# Reading a Nanobody Interface on a Cupin Domain

## The target and its site

The target was a cupin domain-containing protein from Trebonia sp.; the sequence shown may be one domain of it. Cupins are compact proteins built around a barrel of β-strands.

Target sequence: MSGRAVLCDGEGIQSGLSRFTEVTGPVQWTLPGRETFLVLEGAARIEIDDGQVLELTAGDIASLPAGARTTWYLTTPFKEFWVIASAA

The binder was a nanobody, a single antibody domain that reaches its target mainly through three loops, CDR1 to CDR3.

Starting design: QVQLQESGGGSVQAGGSLTLSCAASGYLDENYFMGWFRQAPGKENEGVAAINSGGNLITYADSVKGRFTISRDNAKDTVYLRMNSLKPEDTAIYYCASGRRPFGFDGRWDYWGQGTQVTVSS

Co-folded model of the target and the binder:
Amino acid sequence: MSGRAVLCDGEGIQSGLSRFTEVTGPVQWTLPGRETFLVLEGAARIEIDDGQVLELTAGDIASLPAGARTTWYLTTPFKEFWVIASAA
Amino acid sequence: QVQLQESGGGSVQAGGSLTLSCAASGYLDENYFMGWFRQAPGKENEGVAAINSGGNLITYADSVKGRFTISRDNAKDTVYLRMNSLKPEDTAIYYCASGRRPFGFDGRWDYWGQGTQVTVSS
Repeated sequence: MSGRAVLCDGEGIQSGLSRFTEVTGPVQWTLPGRETFLVLEGAARIEIDDGQVLELTAGDIASLPAGARTTWYLTTPFKEFWVIASAA
Repeated sequence: QVQLQESGGGSVQAGGSLTLSCAASGYLDENYFMGWFRQAPGKENEGVAAINSGGNLITYADSVKGRFTISRDNAKDTVYLRMNSLKPEDTAIYYCASGRRPFGFDGRWDYWGQGTQVTVSS
């Protein structure tokens, strides 16, 4: 599968498709910009440092703010389409 | 500047095993992924395996799942690809790569090694 680059139109927006086949334990992710994503396969439980918890499965869309510290518990295979927008 | 150095390539017979190593030198921040890509003659470059900086989020191409294992030594910024049950179809130049956020193979990979040849004869 070719590495199709995230397309930037000069406004700090990146997007892509990601698929993960294996995970061991939780994954830490600190948002570099607002991330909006659609789950295409699998599931995620996401704990956010403000105390919120999201439970997502295929078809769900969520948006997480820039700077959030998150912990992801994934059910693999996990596939998502994501967009990350950074402040201009 | 960041340099990626592959090692461990070579020739083996089908069914054999090889382990590739990729050492990063220079400065990589904690958000980077490292991974392996390969290019066989006449084919497009394809992702093989990738691993996050924490060592716990991994992607494999379907064609290598169950046969290849990616791992990393977090203290050394070194990533390994253990290749078992090799097939002639695995013959390719294997490239180490590193990128910041994307998940999986379909992201932006900023740094690339020079490549190491793996040849699997029948």

Residues are numbered sequentially along each chain. No affinity was measured here: the structures and the verdicts on binding are all computed predictions.

The target's site was a sheet surface with one strand open to pairing. Target residues Thr21, Glu22 and Thr24 offered their backbones to CDR2, beside a greasy patch of Phe20, Val23 and Val27. Target residues Trp29, Trp82 and Ile84 formed a second nonpolar surface, facing CDR3. Each mutant below was compared with the template, the best design so far.

## The CDR2 strand

The first mutant carried N56L and I58Y, both in CDR2. The binder's Asn56 paired backbone to backbone with the target's Thr24, and its side chain hydrogen-bonded to the backbones of Thr24 and Pro26. Binder Ile58 paired with the backbones of Thr21 and Glu22. With N56L and I58Y in place, the binder was predicted to fall far short of the template, which stayed as it was. The model did not settle the new side chains, so their contacts cannot be read. Leucine cannot form asparagine's side-chain hydrogen bonds, which may explain part of the loss.

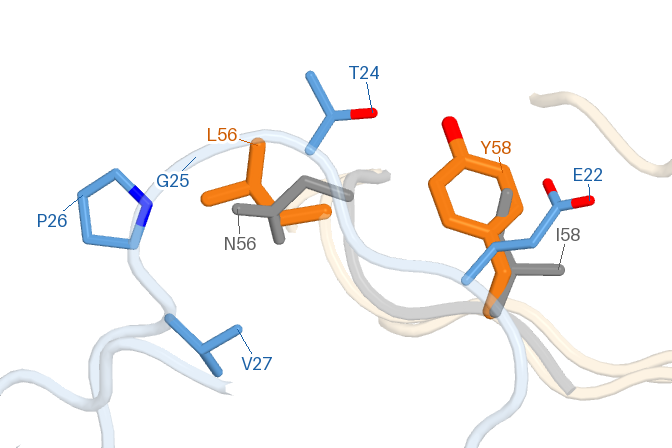
Close-up of N56L and I58Y near target residues Glu22, Thr24 and Pro26, laid onto the earlier design's pose, with old side chains gray, new ones orange and target residues blue. Dashes in these pictures mark polar contacts in a single prediction; the description keeps to bonds found in a majority of the models.

The next mutant combined L57E in CDR2 with F105W in CDR3. Binder Leu57 sat against the target's Phe20, Val23 and Val27, while Phe105 only came near Ser2. Introducing L57E and F105W gave a large predicted decline in binding, and the template was kept. Neither new side chain was placed reliably. A charged glutamate probably suited the greasy patch poorly.

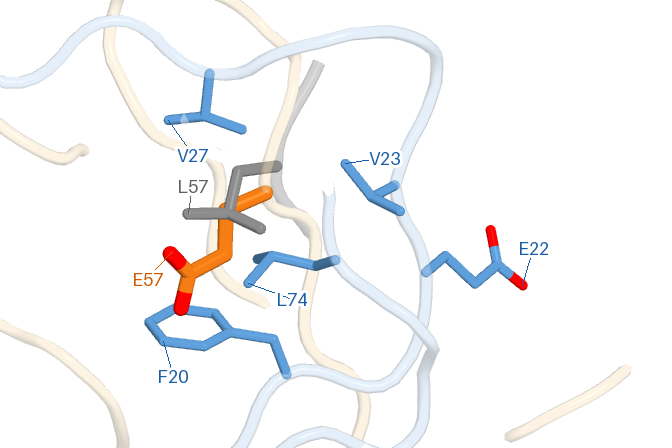
Close-up of L57E beside target residues Phe20, Val23 and Val27, laid onto the earlier design's pose.

N56G was then paired with G104S in CDR3. Asn56 still held the Thr24 and Pro26 backbones, and binder Gly104 lay close to the target's Ser18, Arg19 and Phe20 without a firm contact. The N56G, G104S variant was scored against the template, and its predicted binding was judged worse, so neither mutation was carried forward. The new contacts were unresolved. Glycine has no side chain to replace asparagine's hydrogen bonds, a likely cost.

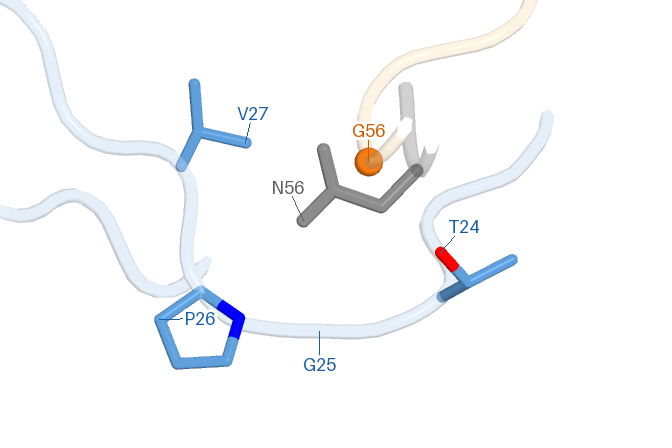
Close-up of N56G near target residues Thr24, Gly25 and Pro26.

## The tip of CDR3

R101Y and G104S came next, both in CDR3. Binder Arg101 lay against the target's Trp29 and Ile84; Gly104 again had only loose proximity to Ser18, Arg19 and Phe20. It would seem that R101Y and G104S left predicted affinity for the target higher, and the pair became part of the template. Tyr101 kept Trp29 but not Ile84, Ser104 hydrogen-bonded to the backbone of Leu17, and the unchanged Pro102 now met Trp82. The serine bond, impossible for glycine's missing side chain, may have helped, but the two mutations were not separated.

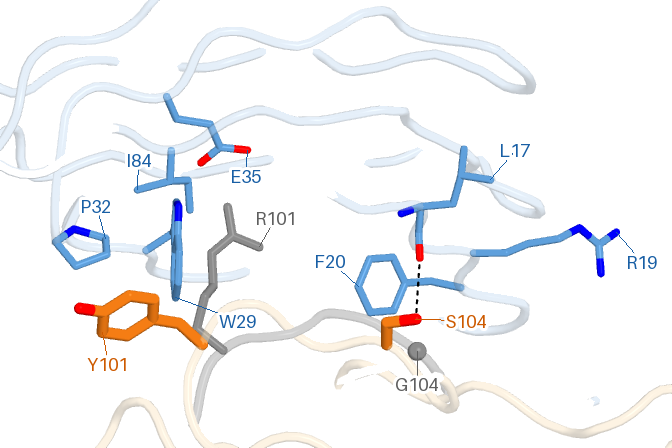
Close-up of R101Y and G104S near target residues Leu17, Trp29 and Ile84.

P102Y and R108H followed, also in CDR3. Binder Pro102 rested on the target's Trp82, and Arg108 hovered near Asp9 and Gln14. Evaluated with P102Y and R108H, this binder was predicted to bind far more weakly than the template, which did not change. No dependable new contacts emerged. Tyrosine is much bulkier than proline and may not have fitted the same space.

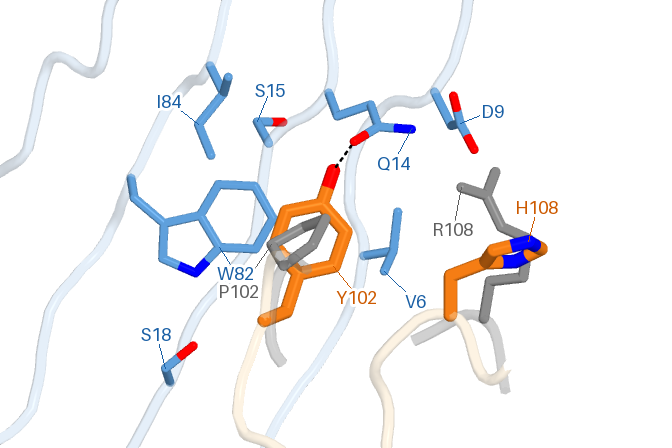
Close-up of P102Y and R108H near target residues Asp9, Gln14 and Trp82.

The next mutant joined N56T in CDR2 to Y101T in CDR3. Asn56 held the backbones of Thr24 and Pro26; binder Tyr101 lay against the target's Trp29. Relative to the template, N56T and Y101T made the predicted interaction much weaker, and both were dropped. The altered residues had no trustworthy placement. Threonine at 101 lacks the aromatic ring that had faced Trp29, which may have contributed.

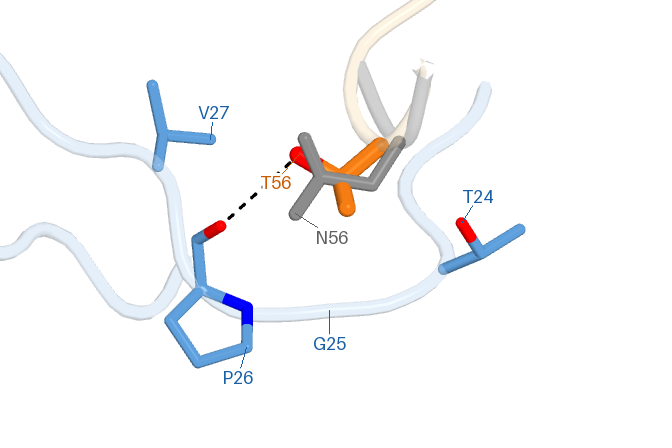
Close-up of N56T near target residues Thr24, Gly25 and Pro26.

P102R and R108W returned to CDR3, where Pro102 met Trp82 and Arg108 stayed loosely near Asp9 and Gln14. With P102R and R108W in place, the binder was predicted to do far worse than the template, which was retained. Yet Arg102 gained salt bridges with the target's Glu35 and Glu80 and touched Trp29, Glu35, Trp82 and Ile84, while Trp108 reached Val6 and Gln14. Binder Phe33 lost its contact with Phe20, but the contacts as a whole do not explain so large a drop.

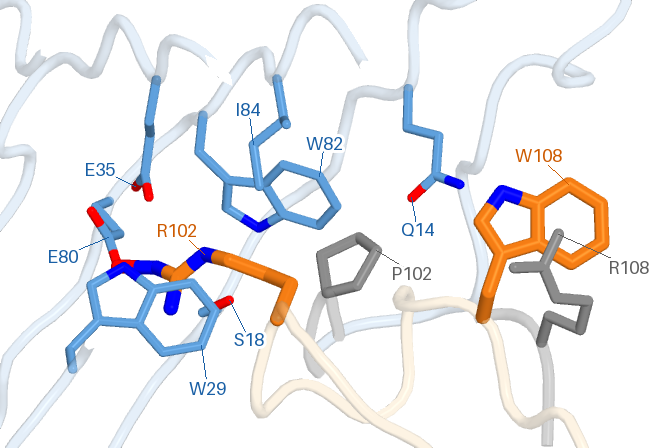
Close-up of P102R and R108W near target residues Glu35, Glu80 and Trp82.

D106T and R108K were tried farther along CDR3. Binder Asp106 rested on the target's Arg4, and Arg108 was still only near Asp9 and Gln14. Introducing D106T and R108K gave a predicted decline in binding, so the template stood. Neither new residue held a lasting contact with the target. Lys108 preserved its position's positive charge, so losing the negative charge facing Arg4 is the likelier cause.

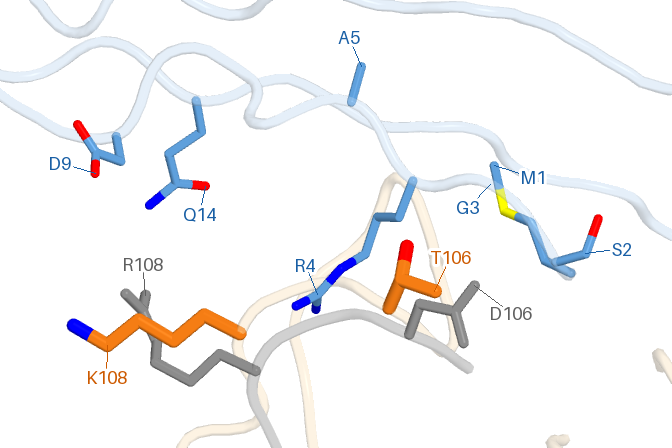
Close-up of D106T and R108K near target residues Arg4, Asp9 and Gln14.

## Position 58 and its neighbours

I58R in CDR2 was combined with Y101S in CDR3. Binder Ile58 made backbone hydrogen bonds with Thr21 and Glu22, and Tyr101 lay on Trp29. The I58R, Y101S variant was scored against the template, and its predicted binding was judged worse; both mutations were set aside. Arg58 kept the backbone bonds, Ser101 touched Trp29 and Pro32, and binder Glu30 gained a hydrogen bond to the target's Thr30. Phe33 no longer met Phe20. Serine's small, nonaromatic side chain was perhaps the weaker partner for Trp29.

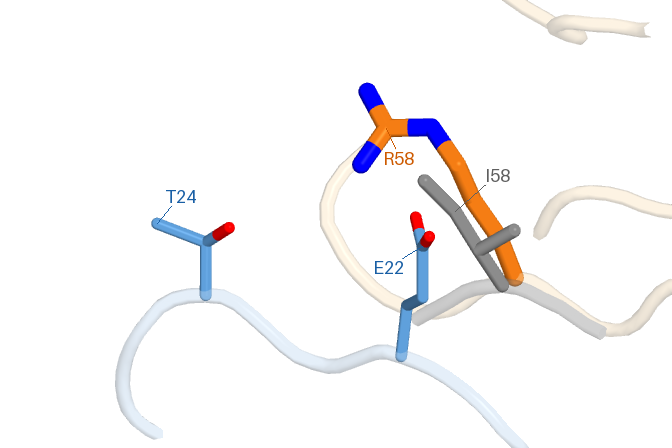
Close-up of I58R near target residues Glu22 and Thr24.

N56W and I58L changed CDR2 twice. Asn56 bonded to the Thr24 and Pro26 backbones, and Ile58 to those of Thr21 and Glu22. It would seem that N56W and I58L left predicted affinity for the target much lower, and the template was unchanged. The model gave no clear position for either side chain. Tryptophan is far larger than asparagine and may have been hard to accommodate.

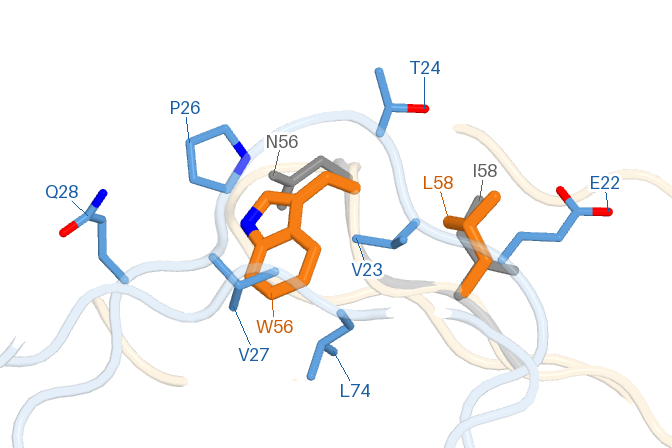
Close-up of N56W and I58L near target residues Glu22, Thr24 and Pro26, laid onto the earlier design's pose.

T59V in CDR2 was joined by F103L in CDR3. Binder Thr59 hydrogen-bonded through its side chain to the backbone of the target's Arg19. Phe103 lay on Phe20, and its backbone bonded to Ser18. Evaluated with T59V and F103L, this binder was predicted to bind far more weakly than the template, which was kept. Val59 turned to Phe20, and Leu103 kept both of its predecessor's contacts. Tyr101 gained Glu35 and Ile84, but Phe33 lost Phe20 and Ile58 lost its paired bond with Thr21. Valine's inability to replace the threonine side-chain bond may have mattered.

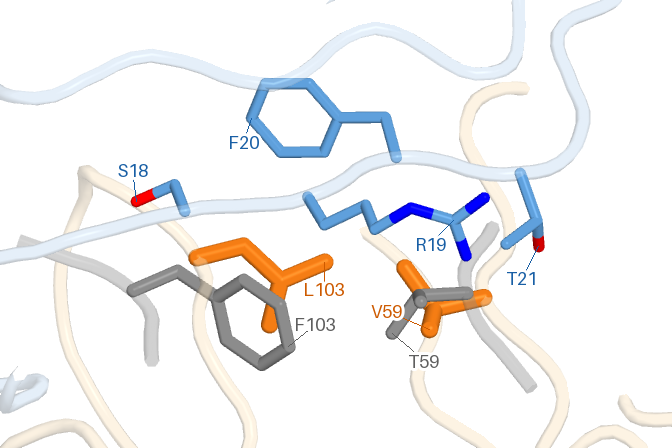
Close-up of T59V and F103L near target residues Ser18, Arg19 and Phe20.

I58L and T59M then altered adjacent CDR2 residues, the first paired with Thr21 and Glu22, the second bonded to the Arg19 backbone. Relative to the template, I58L and T59M made the predicted interaction much weaker, and neither was adopted. Their new contacts were too uncertain to interpret. Methionine, like valine, cannot supply threonine's hydroxyl, a plausible part of the loss.

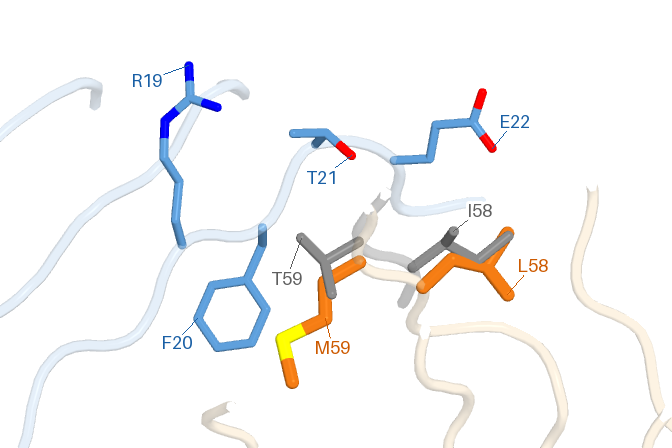
Close-up of I58L and T59M near target residues Arg19, Thr21 and Glu22.

L57Y and I58S followed in the same stretch. Leu57 filled the patch of Phe20, Val23 and Val27, and Ile58 paired with Thr21 and Glu22. With L57Y and I58S in place, the binder was predicted to perform far below the template, which remained. The placement of both residues was left in doubt. Tyrosine is larger and more polar than leucine, which may have suited the patch less well.

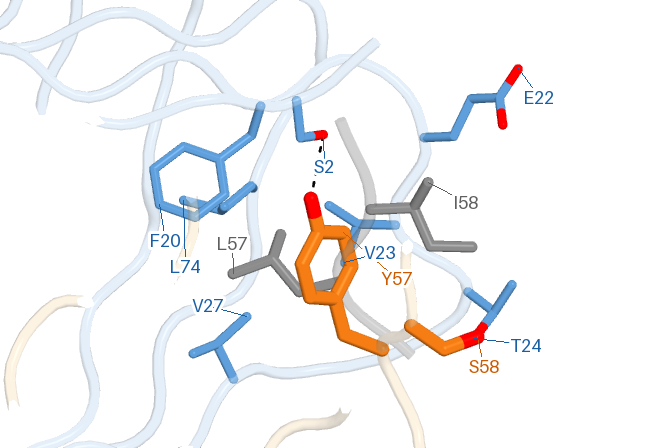
Close-up of L57Y and I58S near target residues Phe20, Glu22 and Val27.

I58K in CDR2 was tested with R108T in CDR3. Ile58 held Thr21 and Glu22 by its backbone, while Arg108 remained loosely near Asp9 and Gln14. Introducing I58K and R108T gave a predicted improvement in binding, and both entered the template. Lys58 kept the paired bonds and added contact with Glu22; Thr108 had no stable partner. Lysine's positive charge beside Glu22 may have helped, although I58R, tested alongside Y101S, had not brought a gain.

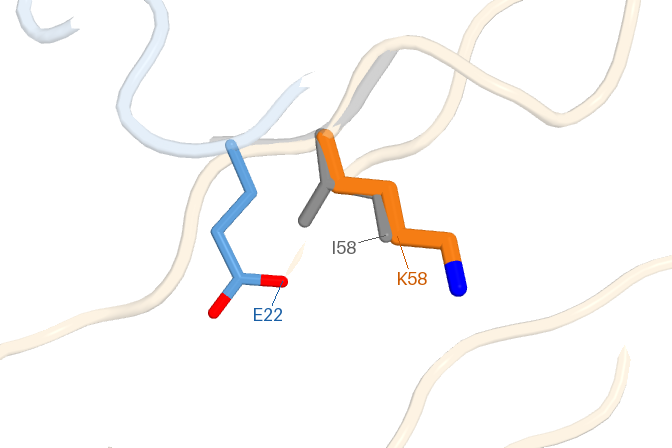
Close-up of I58K beside target residue Glu22.

## Loop interiors and the tryptophan face

G54A in CDR2 and F105L in CDR3 changed two residues that had no lasting contact with the target. The G54A, F105L variant was scored against the template, and its predicted binding was judged better, so both mutations were carried forward. Ala54 and Leu105 did not touch the target firmly either. The contacts leave this gain unexplained.

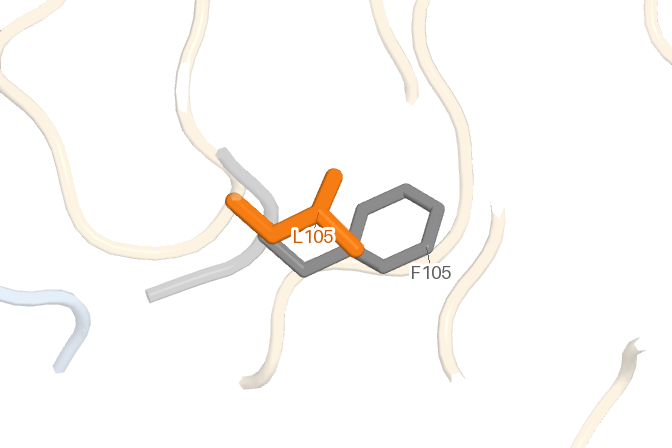
Close-up of F105L, with no target residue close enough to be drawn.

Y101H and T108V were both in CDR3. In the new template, Tyr101 lay against the target's Gln14, Trp82 and Ile84, and Thr108 passed near Arg4 and Ala5. It would seem that Y101H and T108V left predicted affinity for the target lower, and the template stayed put. His101 shifted to Trp29 and Pro32, and Val108 met Val6, while Tyr60 lost Glu22 and Pro102 lost Trp29. Histidine's smaller, more polar ring may have been a poorer match for this nonpolar surface.

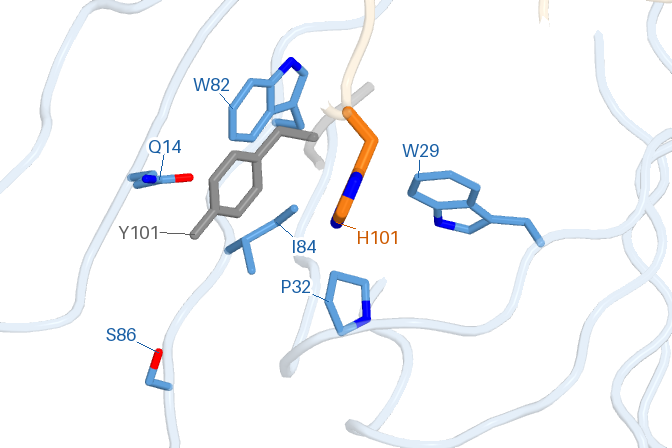
Close-up of Y101H near target residues Trp29, Trp82 and Ile84.

F33Y in CDR1 was paired with K58I in CDR2. Binder Phe33 rested on Trp29, and Lys58 paired with Thr21 and Glu22. Evaluated with F33Y and K58I, this binder was predicted to bind more weakly than the template, and the changes were discarded. Tyr33 was left only near Trp29, while Ile58 kept the pairing and added a backbone bond to Thr21. Removing lysine's positive charge near Glu22 may have cost more than that bond returned.

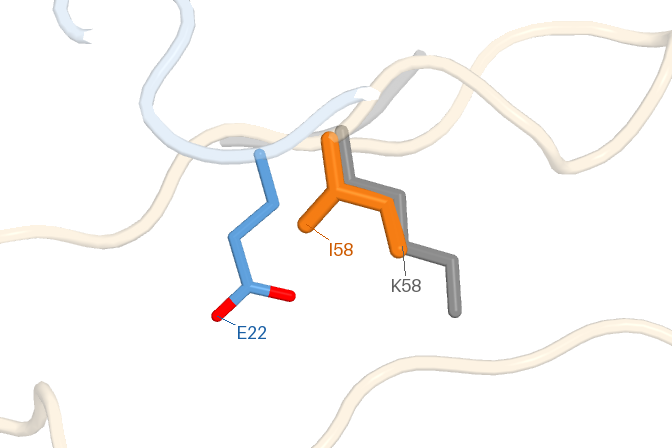
Close-up of K58I beside target residue Glu22.

P102F and D106Y came next in CDR3. Pro102 lay against Trp29, Trp82 and Ile84, with its backbone bonded to Ser18; Asp106 was near Gly3 and Arg4. Relative to the template, P102F and D106Y made the predicted interaction much weaker, and the template was not altered. Phe102 met Gln14, Trp82 and Ile84 but lost Trp29 and the Ser18 bond, while Tyr106 lay near Leu17. Phenylalanine's greater bulk may have disturbed the fit.

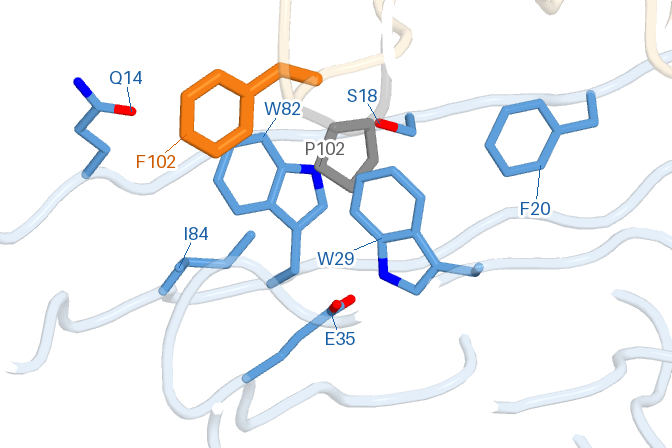
Close-up of P102F near target residues Ser18, Trp29 and Trp82.

K58Y in CDR2 was combined with Y101V in CDR3. Lys58 paired with Thr21 and Glu22, and Tyr101 lay on Gln14, Trp82 and Ile84. With K58Y and Y101V in place, the binder was predicted to underperform the template, which was retained. Tyr58 kept the pairing and touched Glu22; Val101 kept Trp82 and Ile84 but lost Gln14. Valine is smaller and lacks an aromatic ring, so it probably covered less of the surface.

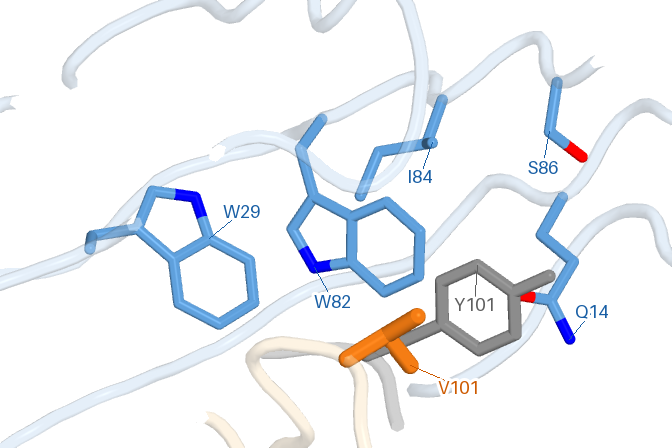
Close-up of Y101V near target residues Gln14, Trp82 and Ile84.

## The finished interface

The best design overall was the template formed when G54A and F105L joined R101Y, G104S, I58K and R108T. It was predicted to bind far better than the starting design, though confidence in its modelled interface was only moderate.

Final design: QVQLQESGGGSVQAGGSLTLSCAASGYLDENYFMGWFRQAPGKENEGVAAINSAGNLKTYADSVKGRFTISRDNAKDTVYLRMNSLKPEDTAIYYCASGRYPFSLDGTWDYWGQGTQVTVSS

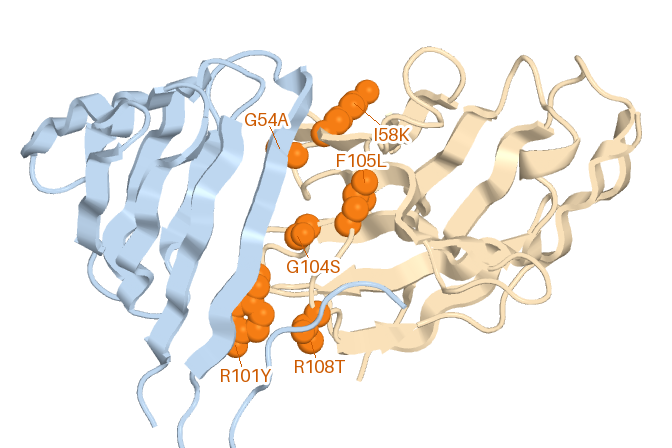
The whole final complex, with the target pale blue, the binder pale orange and the side chains that differ from the start shown as orange spheres.

## What this target wants from a binder

The predictions favor a CDR2 strand that pairs with the target's open edge, and a compact CDR3 that covers its tryptophan face. Because the mutations came in pairs, most lessons about single positions remain tentative.

In CDR2, they favor Asn56, whose side chain holds the backbones of Thr24 and Pro26; leucine, glycine, threonine and tryptophan all appeared in losing pairs. Position 57 calls for a nonpolar side chain of leucine's size against Phe20, Val23 and Val27, and both glutamate and tyrosine accompanied large losses. At 58 the backbone does the pairing, and lysine is favored beside Glu22. Arginine's failure alongside Y101S leaves open whether positive charge alone is enough. Thr59 is best kept for its side-chain bond to the Arg19 backbone, which valine and methionine cannot make.

In CDR3, tyrosine is favored at 101, where threonine, serine, histidine and valine all came with losses. Pro102 looks least tolerant of bulk: tyrosine, arginine and phenylalanine each accompanied a large decline, even when arginine gained salt bridges. Phe103 is worth keeping against Phe20, though its one replacement was tested beside T59V. Ser104 can bond to the Leu17 backbone, but it did not rescue the mutant that lost Asn56. Asp106, near Arg4, is best left acidic, and position 108 seems to need no strong contact. In CDR1, Phe33 is favored over tyrosine against Trp29, again with the doubt of a paired test.

The predictions therefore advise against charge in the greasy patch, bulk at 102 and the loss of side chains that bond to the target's backbone. They also caution against counting contacts alone: one mutant gained salt bridges and fell far behind, while another improved although neither of its new residues held the target.